User: What surface does this 80-residue minibinder cover on its target, a DUF2147 domain-containing protein from Photorhabdus?

Target: MVRKIFSILIGIISISHSYTSFASYTSSLETEKFIITINVLCSEGEVTCDDVVYTGIRKKDSATLTLKGKTLNKNCKTGTCNLYGYEFINRGTTYTIYLDGILEITQGNKLLLSEIGKWNSQ

Starting binder: GKEDFSEAELAEFRQYVAAAAFVLADDLNEEQVRREFRKIVEENFSPAEQEVLMIFYDEYQERERERLAALHRRLGGGAQ

Folding the sequences together gives this model.
Amino acid sequence: MVRKIFSILIGIISISHSYTSFASYTSSLETEKFIITINVLCSEGEVTCDDVVYTGIRKKDSATLTLKGKTLNKNCKTGTCNLYGYEFINRGTTYTIYLDGILEITQGNKLLLSEIGKWNSQ
Amino acid sequence: GKEDFSEAELAEFRQYVAAAAFVLADDLNEEQVRREFRKIVEENFSPAEQEVLMIFYDEYQERERERLAALHRRLGGGAQ
Repeated sequence: MVRKIFSILIGIISISHSYTSFASYTSSLETEKFIITINVLCSEGEVTCDDVVYTGIRKKDSATLTLKGKTLNKNCKTGTCNLYGYEFINRGTTYTIYLDGILEITQGNKLLLSEIGKWNSQ
Repeated sequence: GKEDFSEAELAEFRQYVAAAAFVLADDLNEEQVRREFRKIVEENFSPAEQEVLMIFYDEYQERERERLAALHRRLGGGAQ
């Protein structure tokens, strides 16, 4: 008998399966200290997105970090609403990744890190 | 302590610790990183929250030390 079937235990693997809405895309930025992947999970055609996932790997020791955040857009009142970056906030610490390849991390008004990287998505 | 917070709040605190430690551990040694983390926490959180965050920070750093030790054993053992 089986007893109690342990329901599951999946760790995770998650599965980056896609039960996503239709379009998602991924960009990769490499800086001196980090390898960063940005997954935008909203449907294609959305100008803004509040469902963006940051995954970072620190090169020196392979530590990893995952954050959730959103796109940064400007001129939305004028109708252009252009993407200029991504933002991930937790309790006053903000990770900002600009489309020009700058990673900026602040706590409140204090800059903790600023690095330039190179986008690698093809 | 931790009993003062919901499970959702505790999960947010663990995520905060991981995110802050991820960026602070650049060229600083562990004692310096802990001191910087405590300063940030003291400026932004209540004393009850500070107590929990420092506990979670110390737990996080213990897991990181164990991960690095395991990584060094694999690399050092392969360098025989």

Model: It covers a face of beta strands and their adjoining loops. The binder's first helix lies across hydrophobic target residues, including F34, L65 and I105, while the target's K33, K60, D61 and R91 offer charges from the loops. All structures and effects here are computed rather than measured, with each outcome reflecting how a predicted interface is rated. Each mutant is compared with the template, the best design so far.

User: What does E to L at position 12 of the binder do?

Model: E12, in the first helix, forms a salt bridge with target R91. The predicted effect is negative, and the mutant cannot be placed reliably on the target. Leucine may suit this charged spot poorly, though the lost bridge need not be the cause.

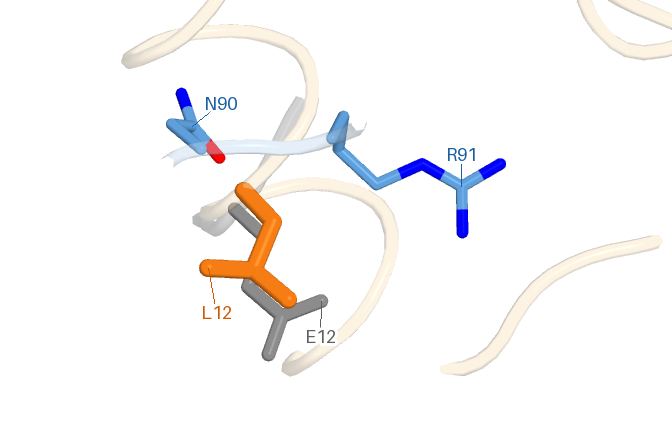
E to L at position 12, with the old side chain gray, the new one orange, and target N90 and R91 blue. Throughout, dashed lines are the polar contacts of just the one model drawn; the discussion ignores those that don't recur across predictions.

User: And Y to S at position 16?

Model: Y16 rests against target N90 and R91 and hydrogen bonds to Q107. This mutant scores far above the template and replaces it. Serine keeps touching R91 and hydrogen bonds to target T93 and the backbone of N90 and R91. A smaller polar side chain probably lets the helix settle closer to this loop.

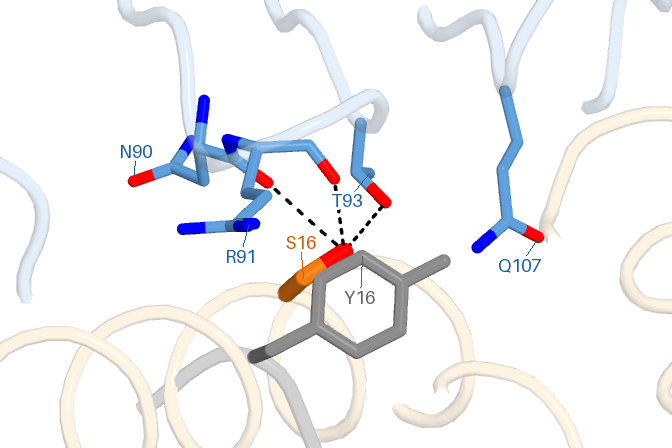
Y to S at position 16, with target N90, R91, T93 and Q107.

User: What about F to K at position 13 with S to T at position 16?

Model: Both original residues touch target R91, and S16 makes the hydrogen bonds just described. The predicted effect is neutral, so the template stays. K13 puts a positive charge near R91, T16 only grazes the loop, and binder E9 and E12 lose their bridges to R91. Gains elsewhere, including a bridge from binder D27 to target K33, may compensate.

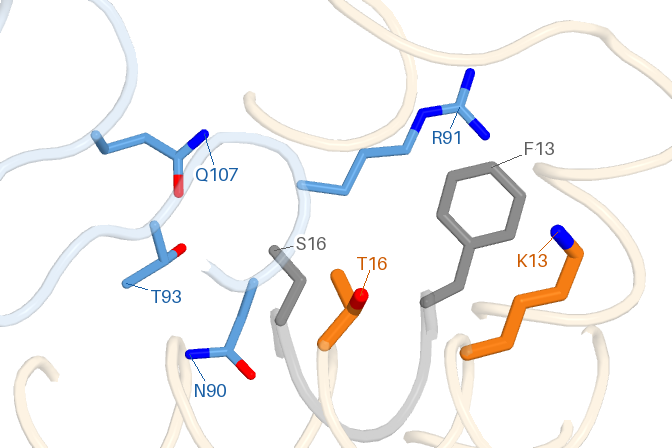
S to T at position 16 and F to K at position 13, with target N90, R91, T93 and Q107.

User: How does Y to L at position 57 fare?

Model: Y57, in the third helix, has no lasting contact with the target. The substitution is expected to enhance affinity and is carried forward. Leucine has no lasting contact either, but binder D26 now meets target R58, and binder D27 pairs with target K33. The effect may be indirect, as contacts at position 57 cannot explain it.

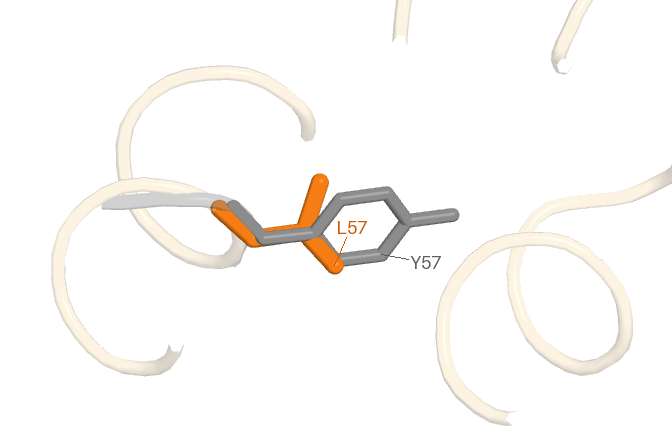
Y to L at position 57, with no target residue near enough to show.

User: Suppose we combine D to A at position 26 and I to F at position 40.

Model: D26 bridges to target K33, touches R58 and bonds through its backbone to K60. I40, in the second helix, lies against target Q107 and K110. The pair is computed to be favorable and joins the template. A26 only brushes the target, while F40 sits against target G92 and Q107, and binder F22 gains contact with target Y95. The new ring may fit well beside glycine, which has no side chain, but neither substitution can be credited alone.

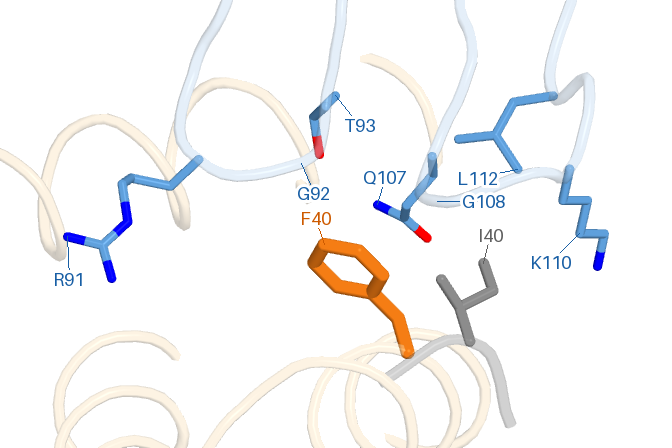
I to F at position 40, with target residues including G92, Q107 and K110.

User: What happens with F to A at position 22?

Model: F22 reaches from the first helix to target F34, G56, I57, R58, A63, T64, L65 and Y95. The mutant scores far below the template and is set aside. No dependable bound arrangement emerges, probably because a methyl group cannot cover the strand surface that the ring does.

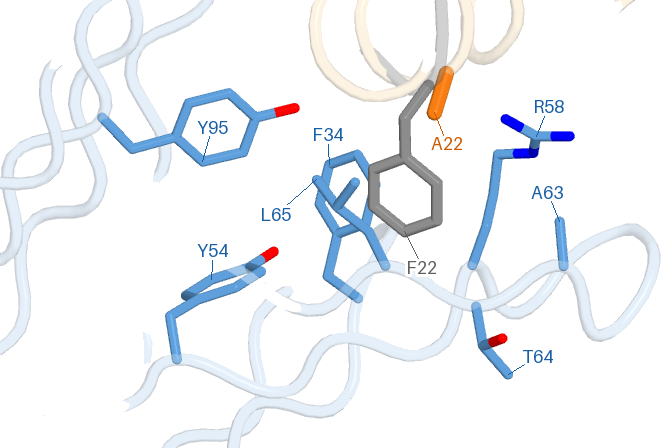
F to A at position 22, overlaid on the template's pose, with target residues including F34, R58, L65 and Y95.

User: And F to Y at position 13 plus A to L at position 20?

Model: F13 leans on target R91, and A20 scarcely reaches target T93 and Q107. Predicted affinity is about unchanged, and neither substitution is kept. Tyrosine preserves the R91 contact, as expected of a similar ring, and leucine meets Q107 without apparent benefit.

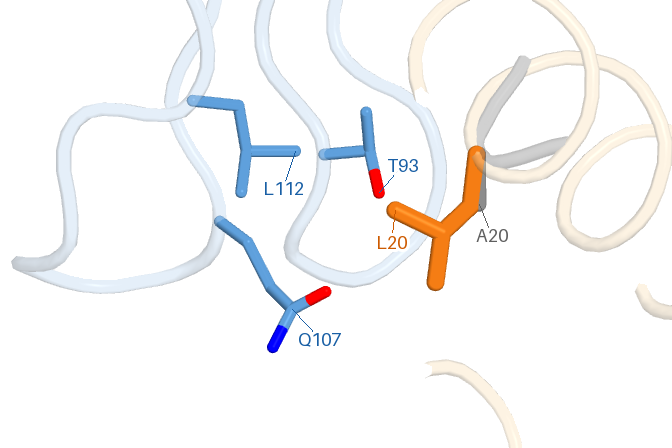
A to L at position 20, with target T93, Q107 and L112.

User: What about A to G at position 20?

Model: The alanine sits at the fringe of target T93 and Q107. This mutant scores level with the template, which stays. Glycine is similarly peripheral, and although some contacts shift elsewhere, the side chain here seems to matter little.

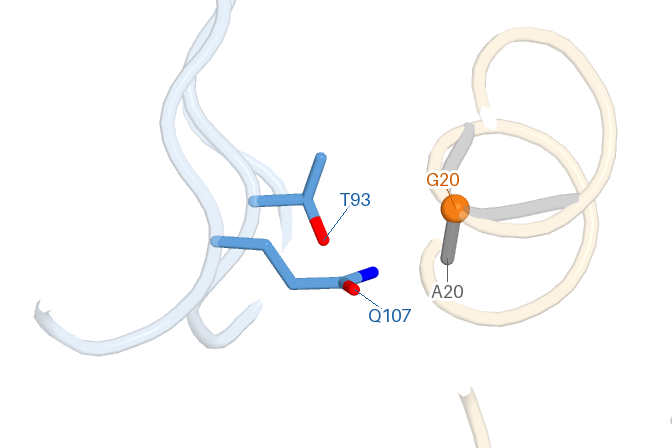
A to G at position 20, with target T93 and Q107.

User: How about E to I at position 36?

Model: E36, in the second helix, forms a salt bridge with target K110. The substitution is computed to be neutral and is not retained. Isoleucine gives up the bridge and only skims target Q107, suggesting that this charge pair is dispensable.

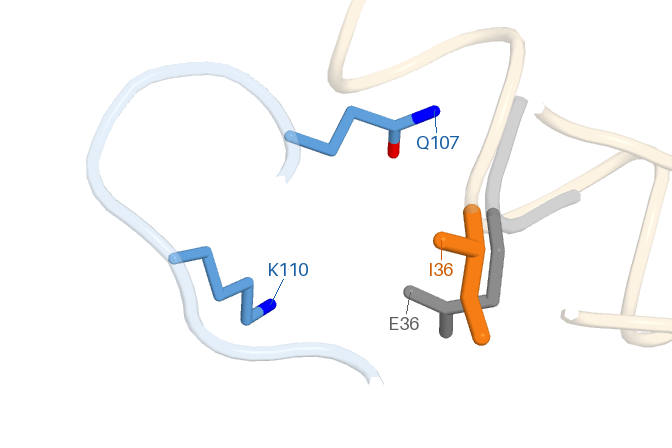
E to I at position 36, with target Q107 and K110.

User: What follows from F to S at position 22 with E to Y at position 36?

Model: F22 covers the target strands around F34 and L65, while E36 pairs with target K110. The predicted effect is strongly negative, so the template stands. The binder's placement becomes too uncertain to read contacts from. Losing the ring is the likely cause, given the alanine mutant at position 22, though Y36 may contribute.

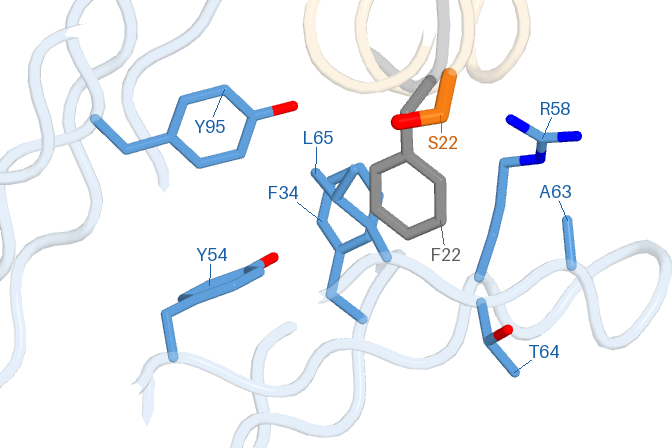
F to S at position 22, overlaid on the template's pose, with target residues including F34, R58, L65 and Y95.

User: And Q to T at position 15?

Model: Q15 hydrogen bonds to the backbone of target T66. Affinity is expected to stay much the same, and glutamine remains. The shorter threonine loses that bond and lightly touches target L67 and N90, so the bond probably adds little.

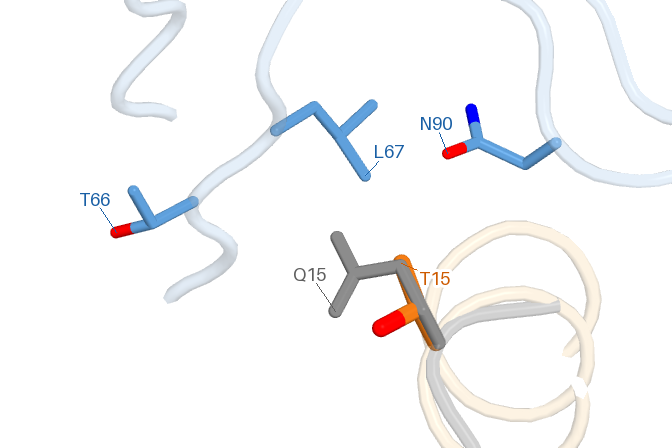
Q to T at position 15, with target T66, L67 and N90.

User: What does F to R at position 22 do?

Model: F22 lies on the patch that includes target F34, R58 and L65. The substitution is expected to reduce affinity sharply and is dropped. No reliable complex is predicted. Size alone seems insufficient: arginine is large, but would bring charge onto a partly hydrophobic surface beside the positive R58.

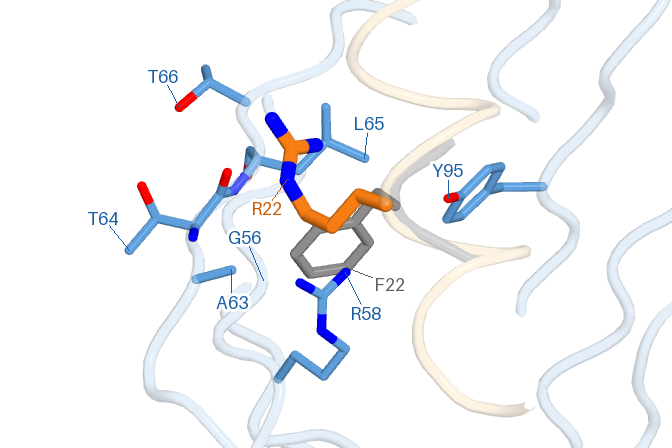
F to R at position 22, overlaid on the template's pose, with target residues including R58, A63, L65 and Y95.

User: How do S to N at position 16 and A to R at position 18 fare together?

Model: In this template, S16 bonds to the backbone of target N90 and touches R91, while A18 just reaches target L65. The mutant scores about even, leaving the template in place. N16 bonds to the backbone of N90 and R91, R18 hardly engages L65, and binder E12 loses its bridge to R91. Asparagine, also compact and polar, plausibly fills serine's role.

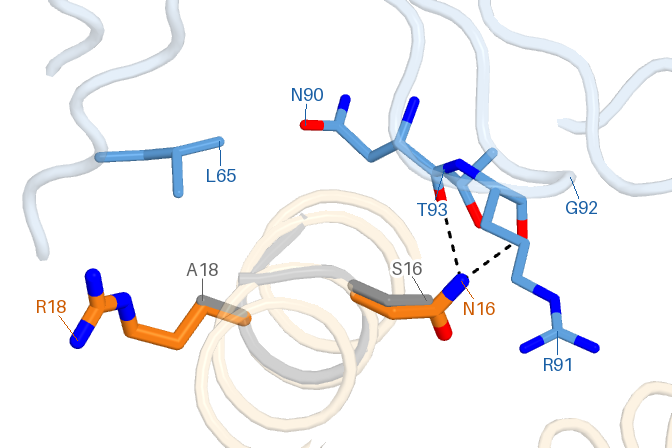
S to N at position 16 and A to R at position 18, with target L65, N90, R91, G92 and T93.

User: What about F to W at position 45?

Model: F45, in a binder loop, rests on target R91. The computed effect is negligible, and the template holds. Tryptophan keeps that contact, while the bridge from binder E12 to R91 disappears. The larger ring appears to offer no net advantage.

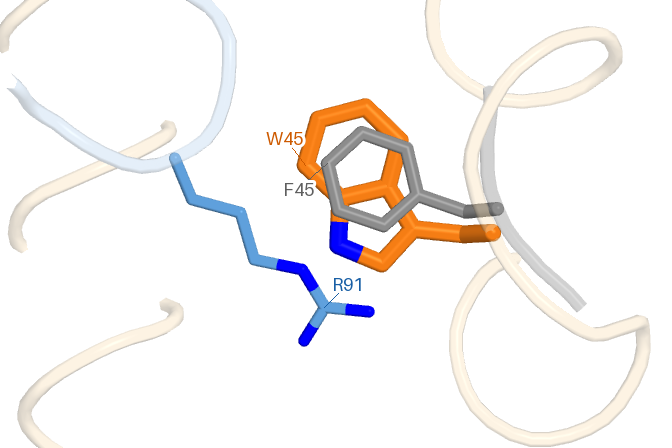
F to W at position 45, with target R91.

User: And A to S at position 19?

Model: A19 nestles against target N90 and T93, and its backbone bonds to target Y95. Predicted affinity hardly moves, so alanine stays. Serine makes the same contacts, probably because it is nearly as small.

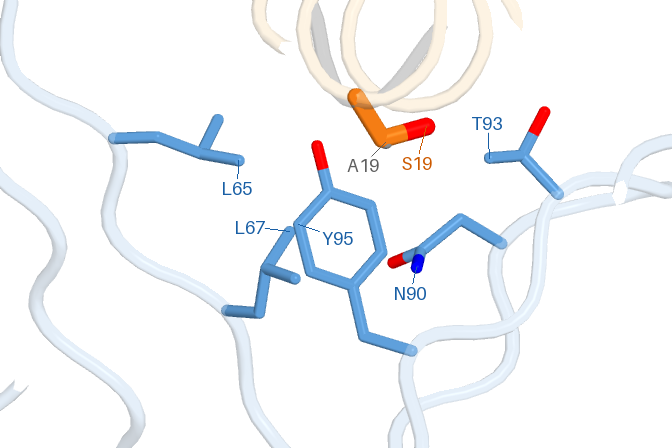
A to S at position 19, with target residues including N90, T93 and Y95.

User: What happens with F to N at position 45?

Model: The F45 ring lies against target R91. This mutant scores on a par with the template and is not adopted. Asparagine hydrogen bonds to R91 instead, and binder E12 again loses its bridge. That arginine seems to accept either a polar or an aromatic partner here.

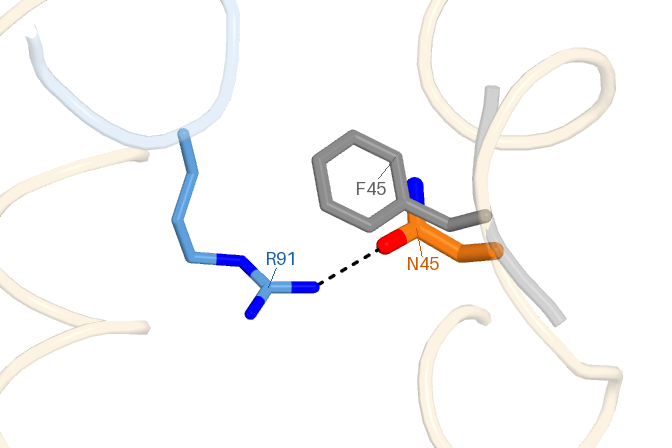
F to N at position 45, with target R91.

User: Which design is best overall?

Model: It combines Y to S at position 16, D to A at position 26, I to F at position 40 and Y to L at position 57. It scores far above the start, with a confidently predicted interface.

Final binder: GKEDFSEAELAEFRQSVAAAAFVLAADLNEEQVRREFRKFVEENFSPAEQEVLMIFLDEYQERERERLAALHRRLGGGAQ

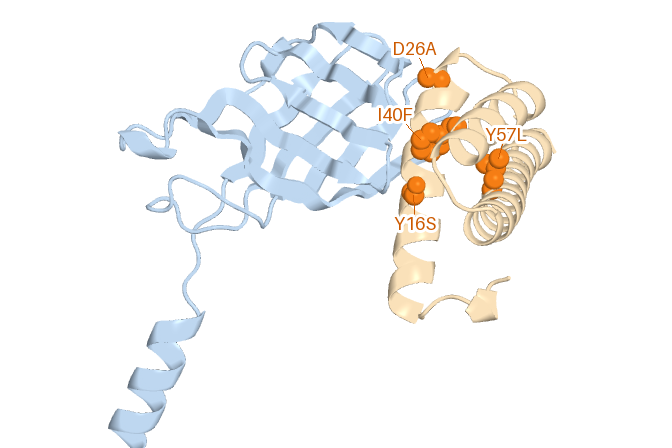
The final complex, with the target pale blue, the binder pale orange and side chains that differ from the start as orange spheres.

User: So what does this target want from a binder?

Model: The predictions favor a first helix anchored by F22 on the target strands around F34, L65 and Y95, with a compact polar residue at position 16 beside target N90 and R91. They also favor L57, away from the interface, and A26 and F40 as a pair. Binder V23 and L24 add hydrophobic contacts, though their importance is untested.

Position 19 accepts either alanine or serine, and binder positions 13, 15, 18, 20, 36 and 45 tolerate some variation. The predictions argue against small or positively charged replacements for F22, bulky tyrosine at position 16, and leucine at position 12, even though several mutants lose the E12 salt bridge at no net computed cost.